Client: The target is a phosphatase from Gammaproteobacteria.

Target sequence: MKTTFVAALLSLWAMSSPSLGDVVHPDGNGLSLLNRIDYSPSLTTAGQPTEAELPLIASAGFDRVIFLAFTNHPKAVAHEDGIVRDQGLQFIHIPVEWESPSPADFAAFAAVMQTFGSGRTLVHCEVNFRASVFGFLYQVLYEGADVDEAMSLMQSIWVPNDTWEAFIVRVMSDRGIDYPAL

Starting binder: MKKLNGEEEMEFWNVRVELNRFVVSLGRAGIIDLRTWAKIMHAIDKFMKDYVENVLGPGNEKLLSHFK

Predicted starting complex, target first:
Amino acid sequence: MKTTFVAALLSLWAMSSPSLGDVVHPDGNGLSLLNRIDYSPSLTTAGQPTEAELPLIASAGFDRVIFLAFTNHPKAVAHEDGIVRDQGLQFIHIPVEWESPSPADFAAFAAVMQTFGSGRTLVHCEVNFRASVFGFLYQVLYEGADVDEAMSLMQSIWVPNDTWEAFIVRVMSDRGIDYPAL
Amino acid sequence: MKKLNGEEEMEFWNVRVELNRFVVSLGRAGIIDLRTWAKIMHAIDKFMKDYVENVLGPGNEKLLSHFK
């Protein structure tokens, strides 16, 4: 009983979606990037770029990379920082603890974003759970994005768990903005 | 019972993301309202959490931290 409904939805989606294994990467103007969100022309969040994708980040039009997870995750690419920097790009690592994200983590992220100014930033973690939240917060708090619009982009990746929802609420309320609960 | 390796874990999350995007598309098209959207998202997570606990079994506890 508990698996029948989900199996039907999974089968329908798999039949109607491009196969993830069949996606040809990269084209001349874009990278597939795992679970990618384009929050704005200047801010893209994603999961871990593959070893084949990392050398192509500059040619895809990004000016910098911000990595929010840890180098020991299962799909981490050895020497990612070197690969990015060898293309003439900035690589910034802000390790965010999965179990305890903090307002200081977001403050560091926002300071980096404000310091570099214009250009296109790729923010990534393992699967775009951390990065999608940081992108959401930045768009709402610093770019004046509509909360419901930015939230729908984040929720295309995941509905944040209790820990990450509490983090969002705390960061937004410190700025006097309410997070719509679902 | 099966412990997912890194590639299988990524595919597990990709399936969840594709289901979420489908529901979001229905909401953006006005086919479902926000309350229905929230219910479906919750149902997807509940079924996937149950799958981890009851079908995959021990060794996958890290996956559970990603659900409400």

Consultant: All the structures and outcomes here are computed predictions, with no binding measurements behind them.

Client: What does M41D do in the binder's second helix?

Consultant: The predicted effect is negative, so M41 stays. Methionine rests against target Q155 and V159, while the aspartate candidate has no reliable pose. A short, charged side chain probably suits this partly nonpolar patch poorly.

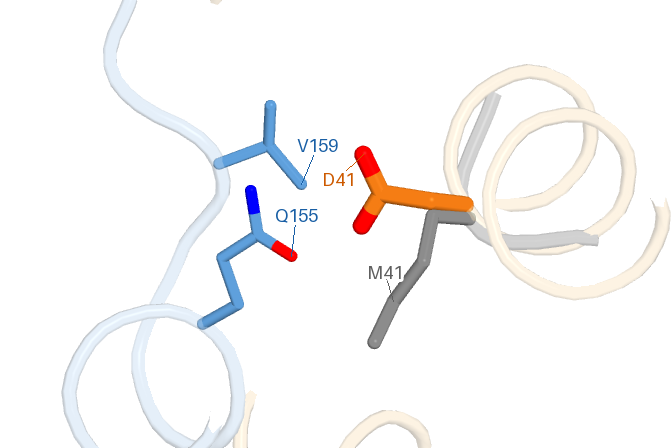
M41D overlaid on the earlier pose, with the old side chain gray, the new one orange, and target Q155 and V159 blue. In every panel, a dashed line is a polar contact in that particular model; only those that persist from model to model count as bonds in the text.

Client: And V17E, in the first helix?

Consultant: It is predicted to be harmful and is dropped. Valine sits against target N35 and I157, and with glutamate the binder cannot be placed confidently. Burying a charge beside isoleucine may be the cost.

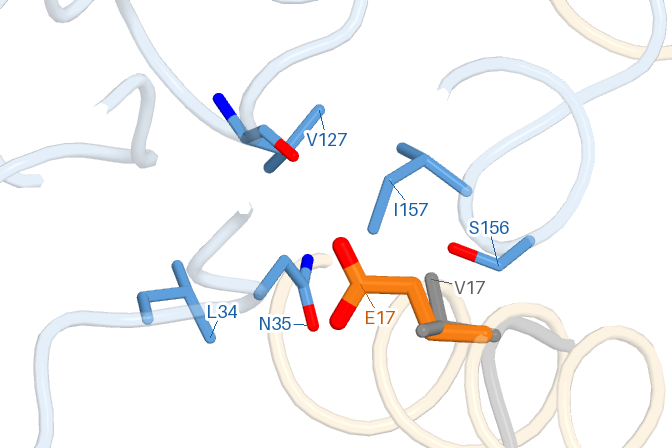
V17E on the earlier pose, near target L34, N35 and I157.

Client: What about R21Y, a turn further along?

Consultant: This candidate has a negative predicted effect against the starting design. Arginine contacts target N35 and S156 and hydrogen bonds to the backbone of target R36. Tyrosine leaves the pose uncertain, perhaps because a rigid, neutral ring cannot replace a flexible, positive chain.

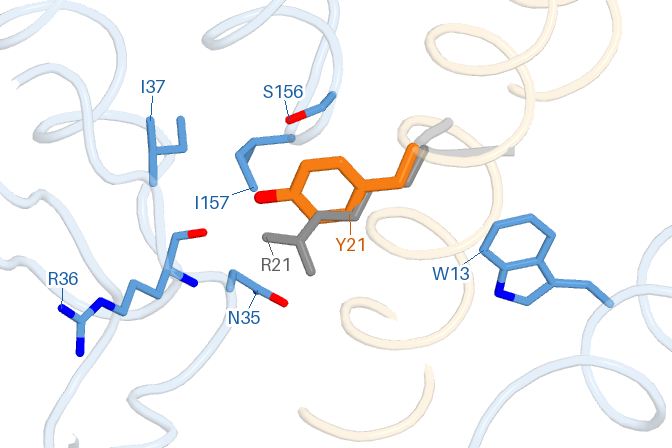
R21Y on the earlier pose, near target N35, R36 and S156.

Client: How does H66R fare in the third helix?

Consultant: The mutation is predicted to be harmful, so histidine remains. Its ring lies against target W98 and F129, whereas no dependable arrangement emerges with arginine. These aromatic neighbours may prefer a compact ring.

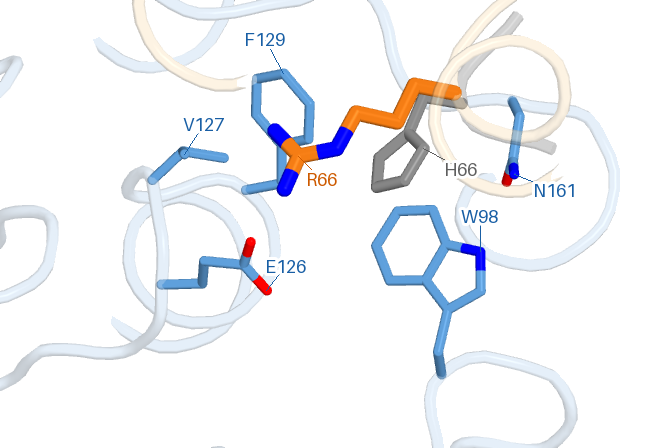
H66R on the earlier pose, near target W98 and F129.

Client: Back in the first helix, what does V17T do?

Consultant: Its predicted effect is negative, and valine is kept. Threonine has nearly the same shape but swaps a methyl for a hydroxyl, and the pose becomes uncertain. That suggests the contact with target N35 and I157 depends on nonpolar character.

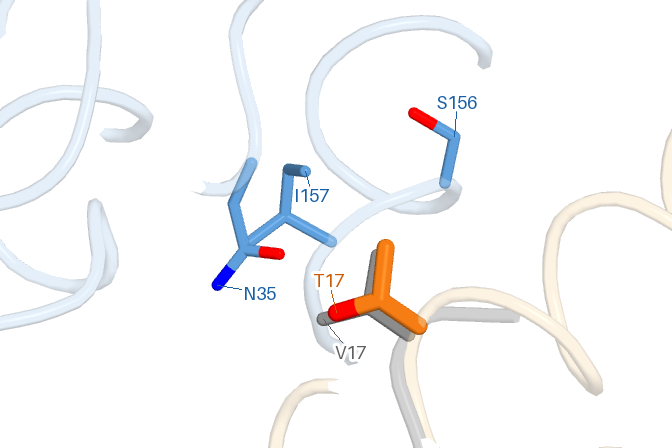
V17T on the earlier pose, near target N35, S156 and I157.

Client: And K68Q, at the binder's tail end?

Consultant: Glutamine is predicted to be harmful, so it is set aside. Lysine touches target N161 and forms salt bridges with target D162 and E165. A neutral amide cannot pair those charges, which may be why this candidate lacks a convincing pose.

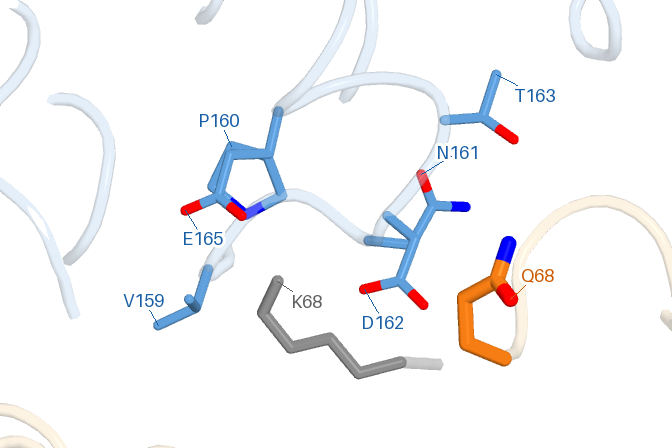
K68Q beside target N161, D162 and E165.

Client: What happens with N20V in the first helix?

Consultant: The predicted effect is negative, leaving the start as the best design so far. Asparagine contacts target S156 and hydrogen bonds to the backbone of target I157. The valine candidate has no settled placement, plausibly because its side chain offers that backbone no polar partner.

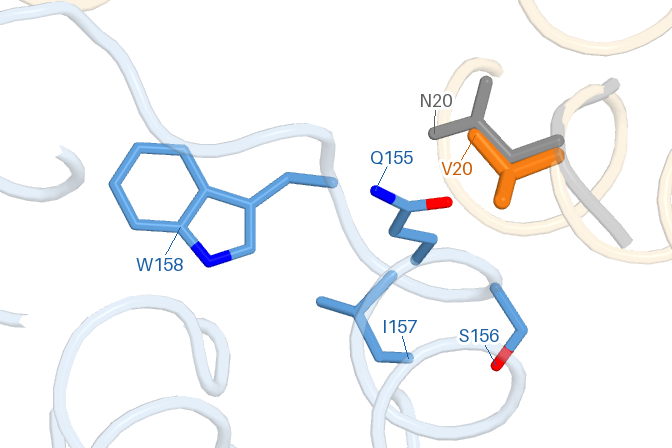
N20V on the earlier pose, near target S156 and I157.

Client: What about G6Y, early in the same helix?

Consultant: It is predicted to be very helpful and is carried forward. Glycine only grazes target P74 and K75. Tyrosine packs against both, and against target E126, to which it also hydrogen bonds. The pose shifts, and binder M10 loses its contact with target K75, while binder N20 and S65 lose hydrogen bonds to target I157 and W98, respectively. The new anchor apparently outweighs those losses.

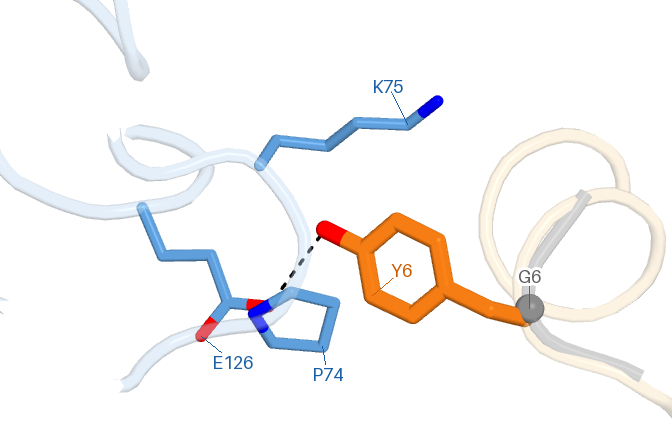
G6Y with target P74, K75 and E126, the old binder overlaid on the new pose.

Client: With Y6 in place, how does M41L do?

Consultant: The predicted effect is positive, so leucine joins the best design so far. In the current pose, methionine contacts only target Q155, while leucine reaches target V159 too. Taken with the aspartate result, this suggests a hydrophobic site that a branched side chain fills well.

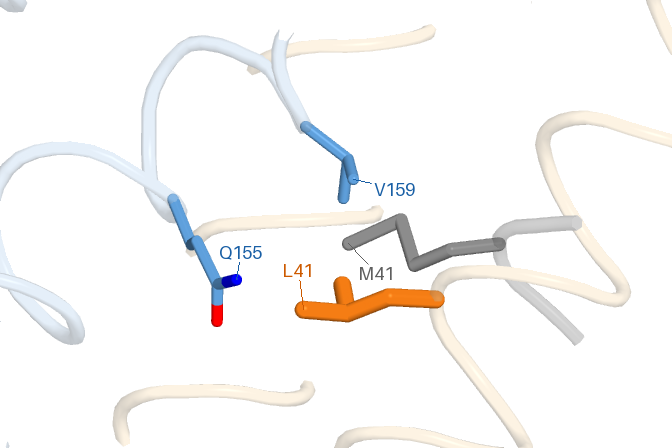
M41L beside target Q155 and V159.

Client: And A38R, nearby in the second helix?

Consultant: Arginine is predicted to be helpful and is retained. Alanine touches target L182, and arginine keeps that contact while adding target M151. The hydrocarbon stretch of its long side chain probably supplies packing beyond alanine's reach.

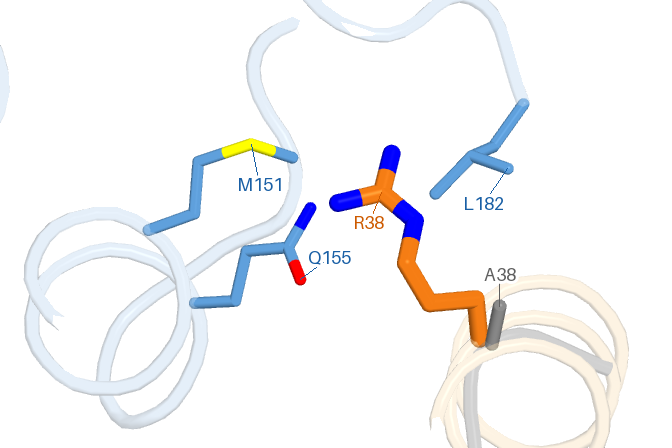
A38R beside target M151, Q155 and L182.

Client: What about W13L and R16Y in the first helix, together with W37E in the second?

Consultant: Their predicted effect is strongly positive, and all three are carried forward. Binder W13 lies against target F129, which leucine scarcely reaches. Y16 keeps arginine's contact with target W158, adds target F129 and hydrogen bonds to the backbone of target V159. E37 replaces tryptophan's packing against target S152 with a hydrogen bond.

Elsewhere, binder N20 moves its hydrogen bond from the backbone of target Q155 to that of I157, binder R21 gains one to the backbone of target N35, and binder H42 meets target V159. Binder R28 loses its links to target E149 and S152. Tyrosine may take over the aromatic patch from W13, but no single mutation can be credited.

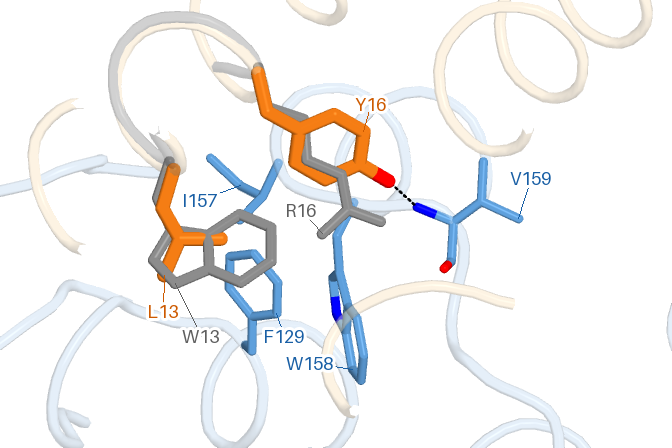
R16Y and W13L with target F129, W158 and V159, the old binder overlaid on the new pose.

Client: How does V17Y compare with that design?

Consultant: It is predicted to be very harmful, so V17 stays. Tyrosine trades valine's contacts with target N35 and I157 for target F129, W158 and a hydrogen bond to the V159 backbone. Binder R21 loses its bonds to the backbones of target N35 and R36, though it gains another to N35. The ring may be too large for valine's site, and its new partners are ones binder Y16 already engages.

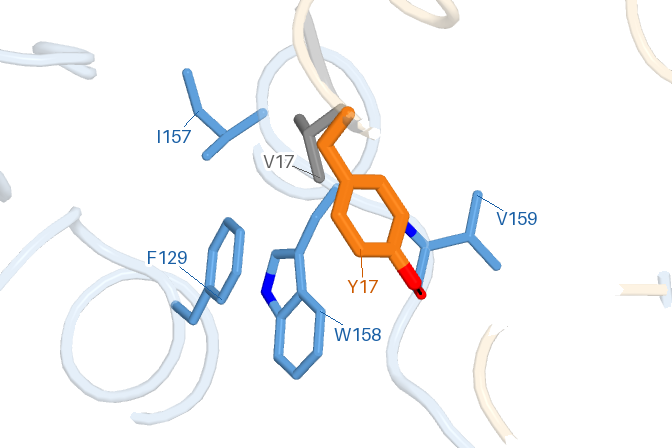
V17Y with target F129, I157, W158 and V159, the old binder overlaid on the new pose.

Client: And V24Y, further along that helix?

Consultant: This one is predicted to be harmless, with no clear gain, so it is not adopted. Both side chains contact target S152 and S156, and tyrosine adds target L153. There seems to be room for a ring but little reward for it.

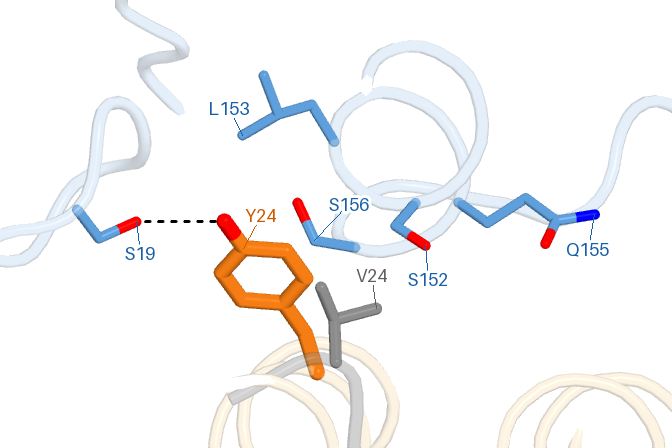
V24Y beside target S152, L153 and S156.

Client: What does L34K do in the second helix?

Consultant: The predicted effect is about neutral, and leucine remains. Lysine preserves the contact with target D148 and adds a salt bridge to target E149. The cost of taking those charges out of water may cancel the benefit of pairing them.

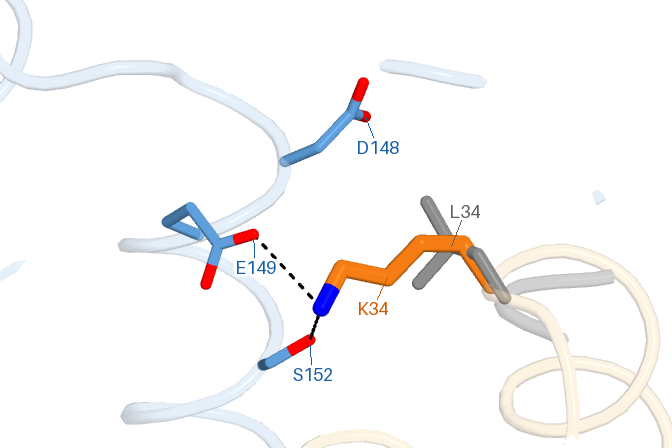
L34K beside target D148, E149 and S152.

Client: How about L13S, R21V and F47I together?

Consultant: The combination is predicted to be very harmful, and none of it is kept. Beforehand, binder L13 just brushes target F129, binder F47 in the second helix has no consistent target contact, and binder R21 engages target N35, R36 and S156. Afterwards there is no trustworthy pose. Losing arginine is a plausible cause, but the other mutations could contribute, perhaps by disturbing the binder's fold.

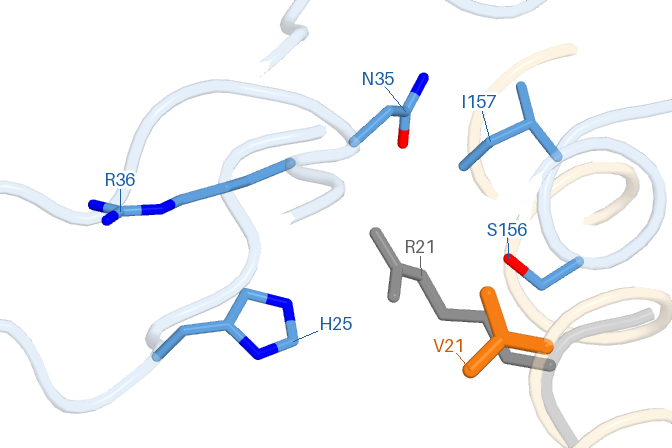
R21V on the earlier pose, near target N35, R36 and S156.

Client: And Y6F with R21T and R38P?

Consultant: Together they have a negative predicted effect, so the best design so far stands. F6 still contacts target P74 and K75 but lacks the hydroxyl that bonds to target E126. T21 hydrogen bonds to the target backbone at S156 instead of N35 and R36. P38 gives up arginine's contact with target M151 and the salt bridge it now makes with target D148.

Binder L34, E37 and H42 also lose contacts, while binder V17 and V24 gain some. Proline may distort the second helix, though this candidate cannot separate the three effects.

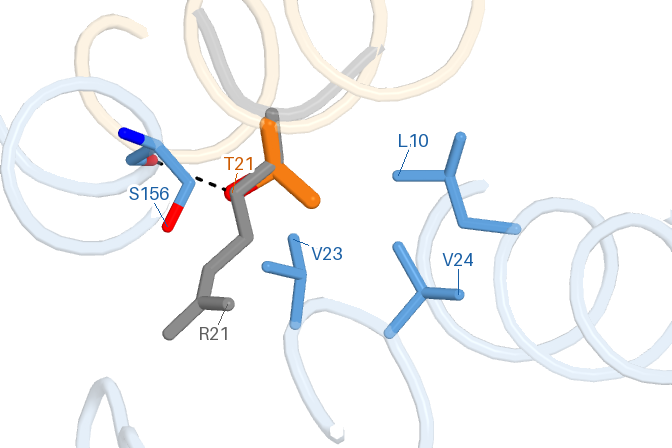
R21T with target V23, V24 and S156, the old binder overlaid on the new pose.

Client: What does R21K do alone?

Consultant: Lysine is predicted to be harmless but no real improvement, so arginine stays. It keeps the contact with target S156 without the hydrogen bonds to the backbones of target N35 and R36. Those bonds therefore look dispensable, and length, flexibility or positive charge may matter more.

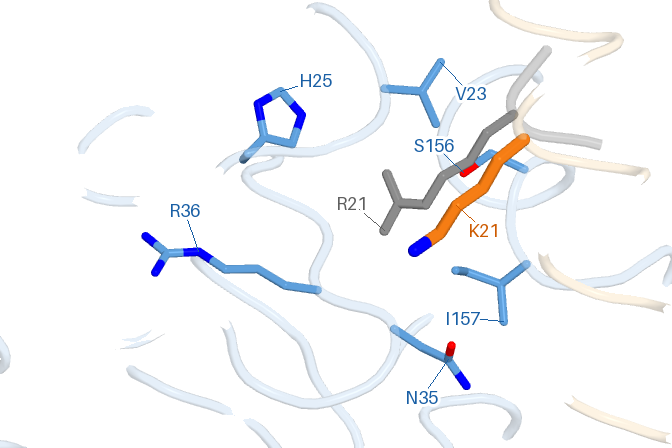
R21K beside target N35, R36 and S156.

Client: And E37F, in the second helix?

Consultant: The predicted effect is strongly negative, and glutamate is kept. Phenylalanine replaces the hydrogen bond to target S152 with packing against target Q155, and the pose shifts. Binder L34 and R38 lose target D148, and R38 trades target M151 for L182. Binder L41 and K68 gain contacts with target V159, apparently too little to compensate. Glutamate may help hold this helix in position.

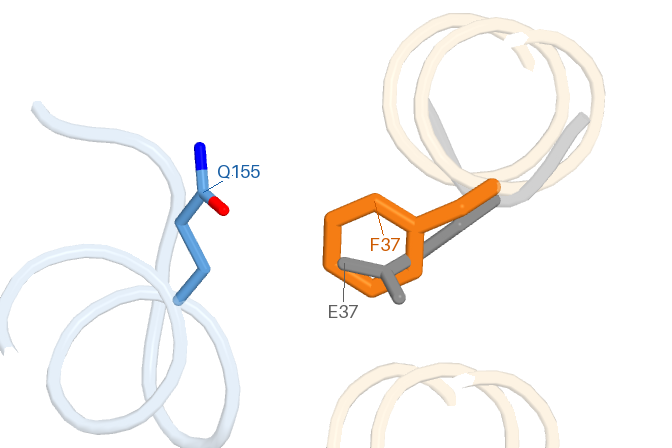
E37F with target Q155, the old binder overlaid on the new pose.

Client: Which design is best overall?

Consultant: The one carrying G6Y, W13L, R16Y, W37E, A38R and M41L. It is predicted to be far better than the start, with a confidently modelled interface.

Its sequence: MKKLNYEEEMEFLNVYVELNRFVVSLGRAGIIDLRTERKILHAIDKFMKDYVENVLGPGNEKLLSHFK

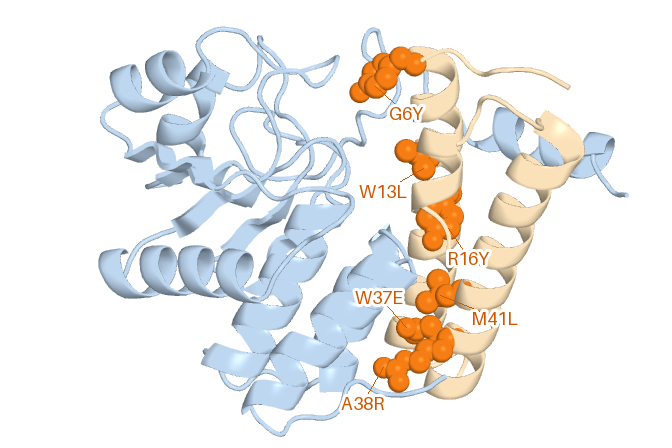
The whole final complex, with the target pale blue, the binder pale orange and side chains that differ from the start as orange spheres.

Client: What does this target want from a binder?

Consultant: In the first helix, the predictions favor tyrosine at binder position 6, against target P74, K75 and E126, a small nonpolar valine at 17, a hydrogen-bonding asparagine at 20, and arginine or lysine at 21. Tyrosine at 16 covers target F129 and W158, although its support comes from a combined change.

In the second helix, they favor glutamate at 37 for target S152, arginine at 38 for target D148 and M151, and leucine at 41 against target Q155. Near the tail, they favor histidine at 66 beside target W98 and F129, and lysine at 68 for target D162 and E165.

Binder positions 24 and 34 appear more tolerant, but extra contacts there bring no clear predicted gain. The predictions argue against polar or bulky residues at 17, valine at 20, tyrosine at 21, phenylalanine at 37, aspartate at 41, arginine at 66, and removing the positive charge at 68.